# Side-chain requirements for an antibody against an S4 domain-containing protein

A surface that mixes aliphatic side chains, arginines and exposed backbone poses a chemical problem for a binder, which must cover nonpolar groups while compensating polar ones for the water they lose. The site considered here, on the RNA-binding S4 domain-containing protein from Acetobacteraceae, presents this mixture across its strands and loops.

Target sequence: MAEGGEDRDWQRLDKWLWCARVAKTRAACSRMVEAGSVRINRQPTDKPHARLRPGDVLTLALGSPERGSVRIWRVLALGGRRGPASEARGLFEDLSAPPPSQQG

Starting antibody Fv: VH: QVQLVQSGAEVKKPGSSVKVSCKASGYTFTSYSMNWVRQAPGQGLEYLGIIYPNSGYANYNEKFKGRVTITADKSTSTAYMELSSLRSEDTAVYYCARGMKLGRFDDTYFDVWGQGTMVTVSS VL: DVVMTQSPLSLPVTLGQPASISCRSSQSLSFPKWPIELYWFQQRPGQSPRRLIYQASNRDSGVPDRFSGSGSGTDFTLKISRVEAEDVGVYYCMQWMADPATFGQGTKLEIK

A model of the two together, with the target as the first chain:
């Protein structure tokens, strides 16, 4: 019945990064990708239109050049819109986050 | 002194499962990924998968997906690899190896290896 | 999967002479802004692998300076400037620029 529609399980990398609030504007996210700062499942890409799917693992090169900061995120969901920060945090799981402090 | 100490050798029948442990010491267990690699007798090295111990997320070589499960216990600084539905071609030495330090751009892989665990699958 | 092809597979060498091992990948491992994730391991008889070289050209701490790695793109080389008896073993290259991590077939170095 509704089989004529697209069953799409992916999103453009630059849009997803923008929905996830990686940078302030979509153009900045595109430039980050074009600069080679992103790997999808460890494979580097420079294509802002690269297809990103839930379950993919992103490696992001962030921060200052001299101290290099890497984030490893598992994509949990595709972005519908750029919403508040609490919504953006639901799009991924940060595998590289330091362990929480332990009281004892 | 960073050390990875694995559980002892095992002999298994086809169709059964094996669970190999890898206890880490001398470093902060949750700050590094842990990896598993195997080596059949007289053969080369074959990657099985990785775990990020802080999150518990594991990712597997597609060849073994569905048969391999990698877990970590933060309280004991121990990683585990379980391989199910064993066949004779799974006879190998199984190694754990420390991966990249999380949050570092210049981190590297497989800098420290366990001593290996021989798993023999025979009828 | 990225295929890693080593050459030669068997390498008999006279003590004190140089040795060279080639590793070729089925796709480029060189990308802007990322270190080349190409590694060399030594496995002495009866032992676990030991990392010698990380990210194509960096020697690990405690590895003798007679070992060196070089290369980019698809072609990589491990060199031993003067082979010693303790260098006997199997040498593996590995890439993890793409999933899954893949190893070369190994090069068995022997003293002739």
């Amino acid at each position: 019945m509704a089989e004529g529609g697209e069953d799409r399980d992916w999103q453009r990398l630059d849009k997803w990064l923008w929905c996830a609030r990686v940078a302030k504007t979509r153009a900045a996210c595109s430039r980050m990708v074009e600069a080679g700062s992103v790997r999808i499942n460890r494979q580097p890409t420079d294509k802002p239109h690269a297809r990103l799917r839930p379950g993919d693992v992103l490696t992001l090169a962030l921060g200052s050049p001299e101290r290099g900061s890497v984030r490893i995120w598992r994509v949990l969901a595709l972005g519908g819109r750029r919403g508040p920060a609490s919504e953006a945090r639901g799009l991924f799981e940060d595998l590289s986050a330091p362990p929480p402090s332990q009281q004892g | 002194q960073v050390q990875l100490v694995q559980s002892g050798a095992e002999v298994k029948k086809p169709g059964s499962s094996v669970k190999v442990s890898c206890k880490a010491s001398g470093y902060t267990f949750t700050s590094y990924s842990m990896n598993w690699v195997r080596q059949a007798p007289g053969q080369g090295l074959e990657y099985l998968g990785i775990i990020y111990p802080n999150s518990g997320y594991a990712n597997y070589n597609e060849k073994f997906k569905g048969r391999v499960t990698i877990t970590a216990d933060k309280s004991t600084s121990t990683a585990y690899m379980e391989l199910s539905s064993l066949r004779s071609e799974d006879t190998a030495v199984y190694y754990c190896a420390r991966g990249m330090k999380l949050g570092r751009f210049d981190d590297t892989y497989f800098d420290v290896w366990g001593q290996g665990t021989m798993v023999t699958v025979s009828s | 999967d990225v295929v890693m092809t080593q050459s030669p597979l068997s390498l008999p060498v006279t003590l004190g002479q140089p040795a060279s091992i080639s590793c070729r990948s089925s796709q480029s491992l060189s990308f802007p802004k990322w270190p080349i994730e190409l590694y060399w391991f030594q496995q002495r008889p009866g032992q676990s692998p030991r990392r010698l070289i990380y990210q194509a050209s960096n020697r690990d701490s405690g590895v003798p300076d007679r070992f060196s790695g070089s290369g980019s793109g698809t072609d990589f080389t491990l060199k031993i400037s003067r082979v010693e008896a303790e260098d006997v073993g199997v040498y593996y290259c590995m890439q993890w620029m793409a999933d899954p991590a893949t190893f070369g077939q190994g090069t068995k170095l022997e003293i002739k």

All structures and outcomes are computed rather than measured, so effects on binding are best read as plausible estimates. The prefixes H: and L: mark the antibody's heavy and light chains, and unprefixed residues belong to the target. Numbering is sequential along each chain and follows no antibody scheme. Each variant is made from, and compared with, the best design so far, called the reference.

## 1. H:Y57F/H:R104I

The paired substitution H:Y57F/H:R104I is predicted to stabilize the complex. In CDR-H2, H:Phe57 lacks the tyrosine hydroxyl but rests on the same Val57, Arg74 and Leu95. Neither arginine at H:104, in CDR-H3, nor its replacement holds a persistent target contact. Elsewhere, L:Asp99 gains a main-chain hydrogen bond with Asn41. Removing a positive charge may suit an arginine-bearing site, although the two effects cannot be separated. Both substitutions are carried forward.

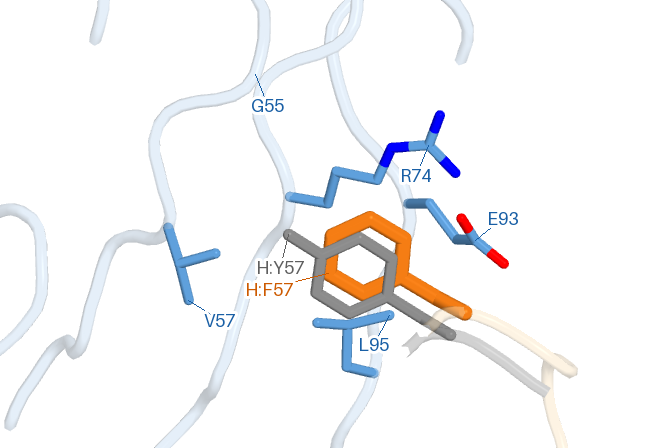
H:Y57F is shown with the old side chain in gray, the new one in orange, and target residues including Val57, Arg74 and Leu95 in blue. Throughout, dashed lines are the polar contacts of just the one model drawn; the description keeps to bonds found in a majority of the models.

## 2. H:F57Y/L:M97L

Predicted affinity is much lower with H:F57Y/L:M97L. The restored tyrosine still meets Val57, Arg74 and Leu95, and L:Leu97 in CDR-L3 lies against Pro44 as methionine does. Branched leucine might fit there less comfortably than flexible methionine, but the unchanged contacts do not explain the loss. The reference is retained.

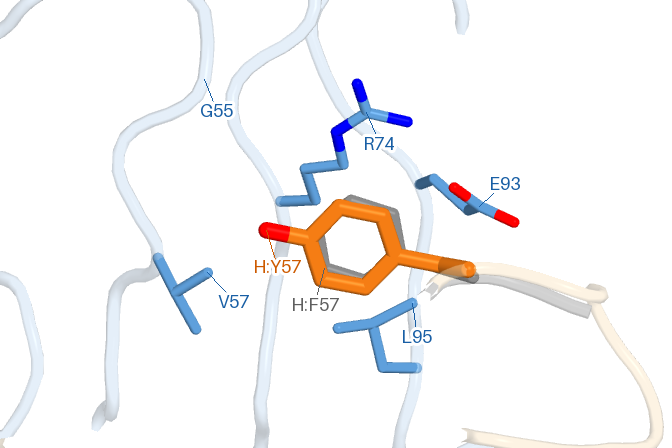
H:F57Y is shown beside Val57, Arg74 and Leu95.

## 3. H:F105L

H:F105L leaves predicted binding essentially unchanged. In CDR-H3, H:Phe105 covers Gly68, Ser69 and Val70, whereas leucine reaches only Gly68 and Val70. The aromatic ring and the Ser69 contact therefore appear dispensable when a nonpolar side chain remains. The reference keeps phenylalanine.

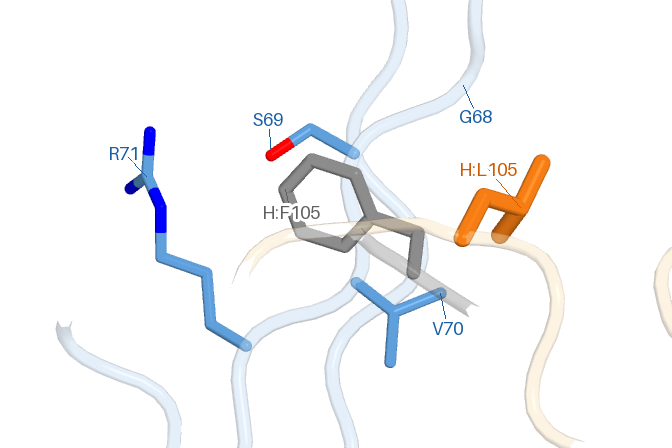
H:F105L is drawn with Gly68, Ser69, Val70 and Arg71.

## 4. L:W96Y

With L:W96Y, predicted affinity is about the same as that of the reference. Either aromatic residue at this CDR-L3 position lies against Arg42 and hydrogen-bonds to it through the antibody backbone. That bond needs no particular side chain, and tyrosine probably offers enough flat surface to stand in for the indole. The substitution is not adopted.

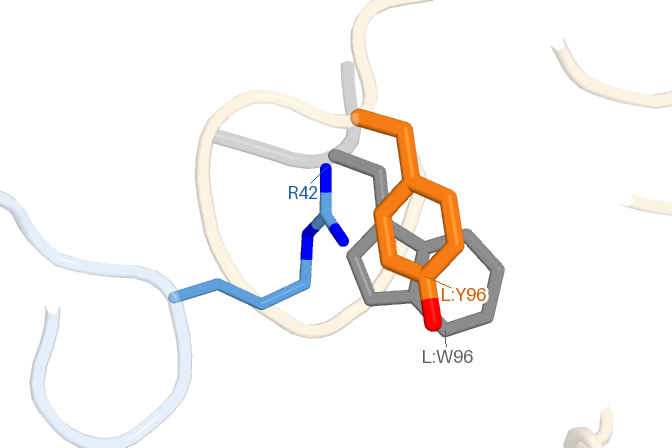
L:W96Y appears next to Arg42.

## 5. H:L102I/H:G103V

The CDR-H3 variant H:L102I/H:G103V is a poorer predicted binder. H:Ile102 keeps leucine's contact with Ser96 and adds Ile72, but H:Val103 only grazes Ser96, where glycine makes a main-chain hydrogen bond. The bond between L:Asp99 and Asn41 also disappears, while L:Trp34 gains contact with Val38. Adjacent β-branched residues may restrict the loop at a cost that the added packing cannot repay. Neither is kept.

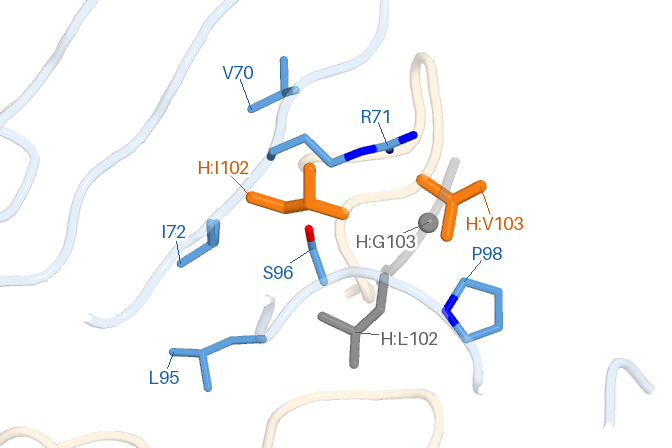
H:L102I/H:G103V is shown with Val70, Ile72, Leu95 and Ser96.

## 6. H:S55A/H:A58T

H:S55A/H:A58T, in CDR-H2, is predicted to diminish binding sharply. In the reference, H:Ser55 brushes Glu93 and Leu95, and H:Ala58 has no lasting target contact. The variant cannot be placed reliably on the target, so its contacts are unknown. Losing the serine hydroxyl or adding a branched threonine could disturb the loop's shape. The reference stands.

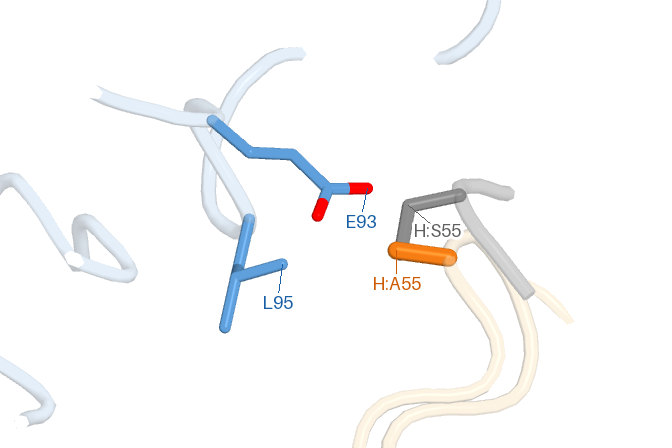
H:S55A is drawn near Glu93 and Leu95.

## 7. H:N54D/H:S55I

Combining H:N54D/H:S55I is predicted to destabilize the complex severely. The original H:Asn54 rests against Pro99 and H:Ser55 lightly contacts Glu93 and Leu95, but no dependable binding geometry emerges after substitution. A new carboxylate in the vicinity of Glu93 may be unfavorable, or isoleucine may crowd the loop. Together with variant 6, this suggests a preference for H:Ser55 without isolating it. The pair is set aside.

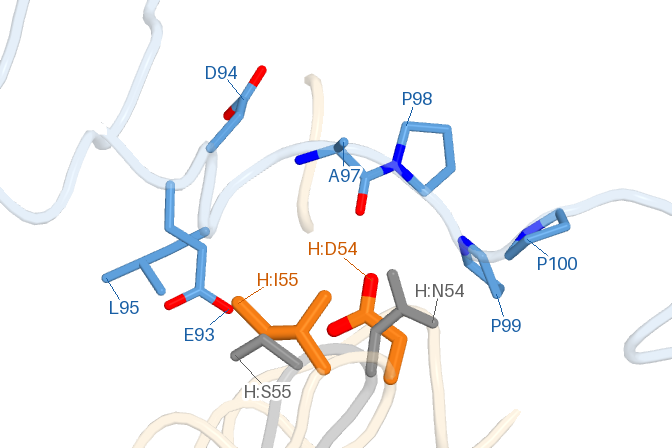
H:N54D/H:S55I is laid onto the reference pose, with Glu93, Leu95 and Pro99 among the target residues drawn.

## 8. L:K33S

The single substitution L:K33S gives a far poorer predicted binder. L:Lys33, in CDR-L1, hydrogen-bonds to Ser37 in the reference, whereas the variant's position on the target is uncertain. Serine can also form hydrogen bonds, but it is short and neutral, so lysine's reach, its charge or both probably matter. Lysine is retained.

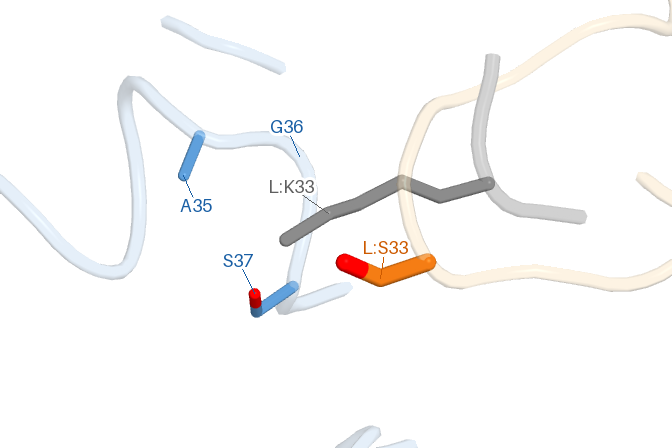
L:K33S is shown alongside Ala35, Gly36 and Ser37.

## 9. H:Y109E

H:Y109E is predicted to boost binding substantially. The CDR-H3 tyrosine lies against Arg42 and hydrogen-bonds to it, and glutamate replaces these interactions with a salt bridge. L:Glu37 also gains a salt bridge with Arg39, and L:Phe31 reaches Thr45. H:Gly103 shifts its main-chain hydrogen bond from Ser96 to Val70, while L:Trp96 loses its backbone bond to Arg42.

Charge complementarity with the target's arginines is the likeliest explanation, although the adjustment extends well beyond the substituted residue. This variant becomes the reference.

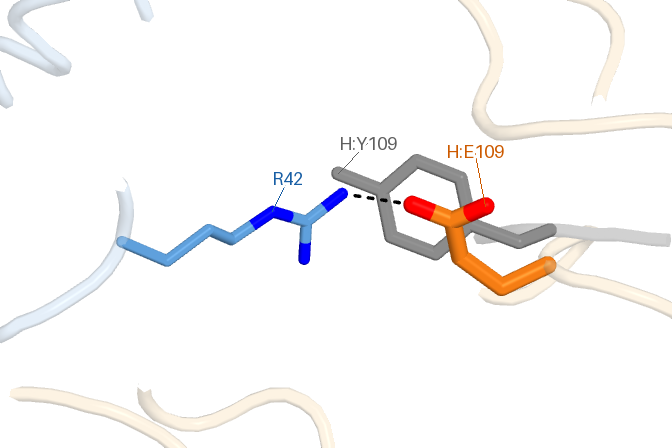
H:Y109E is drawn with Arg42.

## 10. H:F57Y/L:F31W

Predicted affinity is lower for H:F57Y/L:F31W. H:Tyr57 keeps phenylalanine's partners. In CDR-L1, L:Trp31 preserves contact with Gly36, Pro44 and Thr45, adds Asp46 and hydrogen-bonds to the Gly36 backbone. The backbones of L:Trp96 and L:Met97 also gain bonds to Arg42 and Arg39, respectively. These richer contacts do not account for the decline, which might reflect strain or desolvation at either position. Both phenylalanines stay.

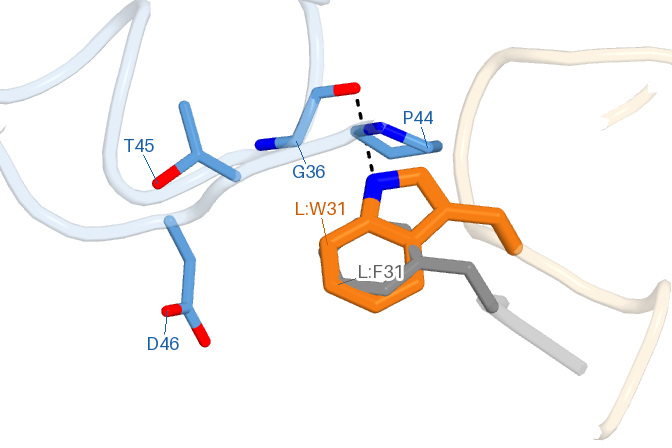
L:F31W appears with Gly36, Pro44, Thr45 and Asp46.

## 11. H:G103N/L:A98W

H:G103N/L:A98W is predicted to destabilize the complex markedly. In the reference, H:Gly103 bonds to the Val70 backbone and L:Ala98, in CDR-L3, sits against Gln43. The variant yields no trustworthy arrangement for comparison. Both substitutions enlarge small residues that approach the target closely, so crowding at either is plausible. Neither is carried forward.

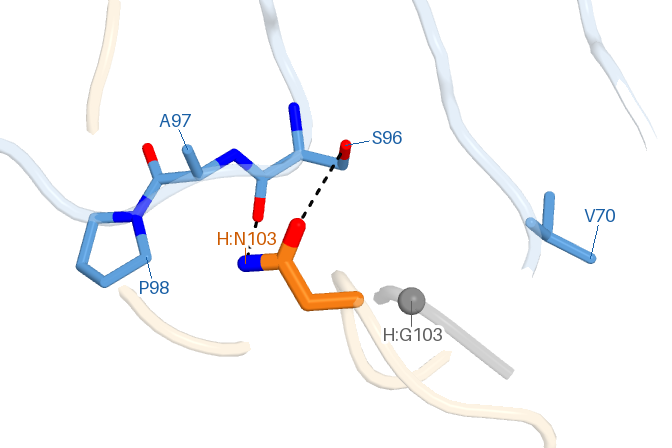
H:G103N is shown with Val70, Ser96, Ala97 and Pro98.

## 12. H:N59Y

On its own, H:N59Y is predicted to diminish binding. Asparagine at this CDR-H2 position scarcely reaches Val57, whereas tyrosine settles against it. The closer contact does not explain the result; the ring may disturb neighboring antibody residues or displace a useful polar interaction. Asparagine remains in the reference.

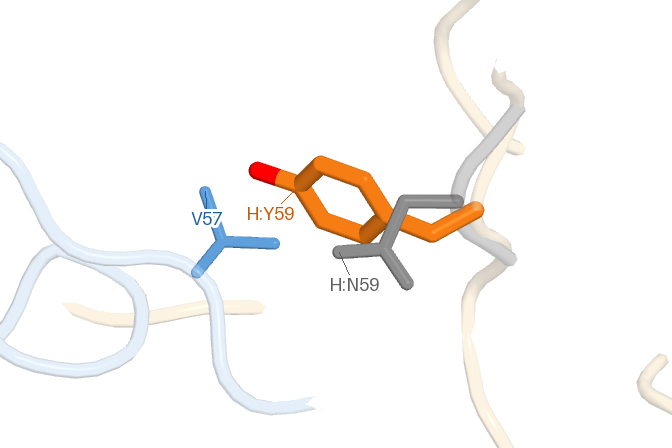
H:N59Y is drawn beside Val57.

## 13. H:F57L/H:G103A

The variant H:F57L/H:G103A has far lower predicted affinity. H:Leu57 keeps Leu95 but exchanges Val57 and Arg74 for Glu93. H:Ala103 loses glycine's main-chain bond to Val70 and only skims Ser69 and Val70. Meanwhile, L:Lys33 loses contact with Gly36, and the L:Trp96 backbone bonds to Arg42 in place of Arg39. As in variants 5 and 11, a decline accompanies replacement of H:Gly103, suggesting that even a methyl group is unwelcome, though leucine may share responsibility. The reference is unchanged.

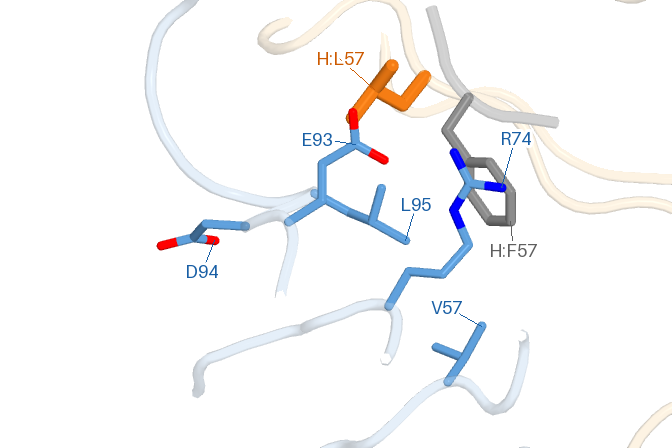
H:F57L is shown among Val57, Arg74, Glu93 and Leu95.

## 14. L:A98R

L:A98R produces a much poorer predicted binder. Arginine maintains alanine's contact with Gln43 and adds a hydrogen bond to it. However, L:Lys33 parts from Gly36, L:Asp99 no longer rests on Asn41, and L:Trp96 loses its backbone bond to Arg39. A long cationic side chain near Arg39 and Arg42 probably brings repulsion, crowding or both. Alanine is kept.

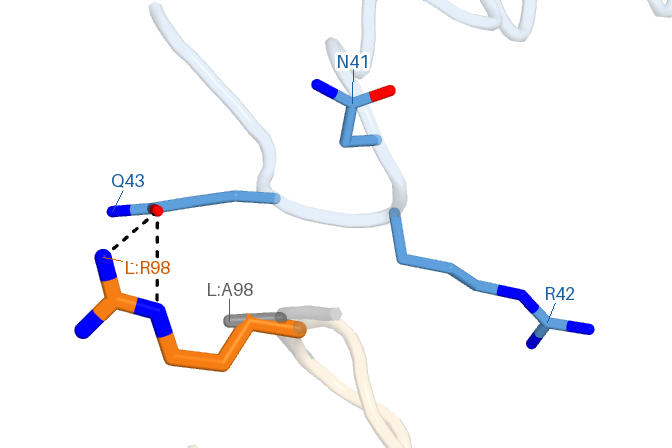
L:A98R appears beside Asn41, Arg42 and Gln43.

## 15. H:F57A/H:L102V

H:F57A/H:L102V is predicted to stabilize the complex. H:Ala57 gives up Val57 and Arg74 but retains Leu95, and H:Val102 contacts Ser96 as leucine does. New hydrogen bonds join H:Ser55 to the Leu95 backbone, the H:Ala58 backbone to Arg74, and the L:Trp96 backbone to Arg42. Packing is lost between H:Met100 and Ile72, H:Phe105 and Val70, and L:Lys33 and Gly36. Removing the ring may let CDR-H2 approach more closely, although valine could also contribute. Both substitutions are adopted.

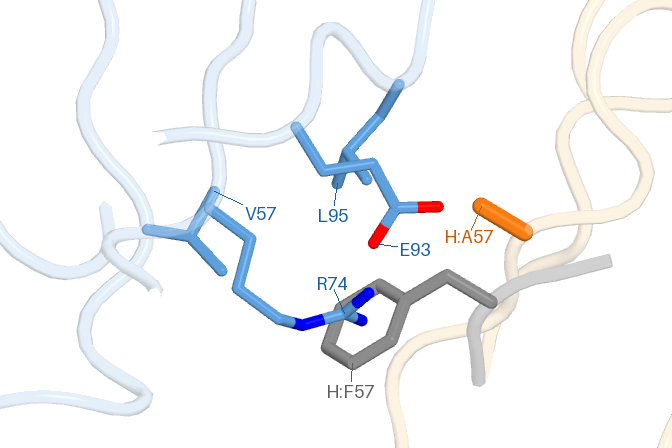
H:F57A is drawn with Val57, Arg74, Glu93 and Leu95.

## The resulting design and the target's preferences

Variant 15 is the best design overall, with far higher predicted affinity than the start and a confidently modelled interface. Its net substitutions are H:Y57A/H:L102V/H:R104I/H:Y109E.

Final sequence: VH: QVQLVQSGAEVKKPGSSVKVSCKASGYTFTSYSMNWVRQAPGQGLEYLGIIYPNSGAANYNEKFKGRVTITADKSTSTAYMELSSLRSEDTAVYYCARGMKVGIFDDTEFDVWGQGTMVTVSS VL: DVVMTQSPLSLPVTLGQPASISCRSSQSLSFPKWPIELYWFQQRPGQSPRRLIYQASNRDSGVPDRFSGSGSGTDFTLKISRVEAEDVGVYYCMQWMADPATFGQGTKLEIK

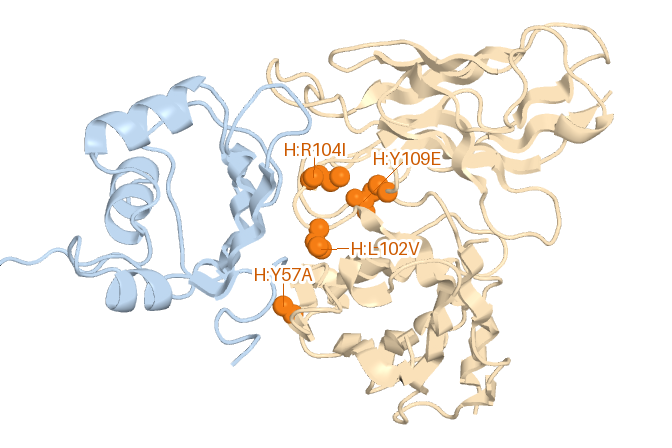
The whole complex shows the target in pale blue and the antibody in pale orange, with side chains that differ from the start as orange spheres.

The predictions most clearly favor acidic partners for the target's arginines: H:Glu109 pairs with Arg42, and L:Glu37 with Arg39 and Arg42. They also favor the long, charged L:Lys33 at Ser37. Aromatic L:Phe31 and L:Trp34, the latter never varied, cover the surface around Gly36 and Pro44, while the CDR-L3 backbone bonds to Arg39 and to Asn41 through Gln43. Tyrosine is tolerated at L:96, as is leucine at H:105.

Elsewhere the predictions favor compact residues that leave room for backbone hydrogen bonds: H:Ser55, H:Ala57 and H:Ala58 near Leu95 and Arg74, and H:Val102 and H:Gly103 near Ser96 and Val70, although this evidence comes from paired substitutions. They disfavor a bulky cation at L:98, tyrosine at H:59 and serine at L:33. On this surface, matched charge and close backbone approach are expected to serve binding better than enlarging side chains to add contacts.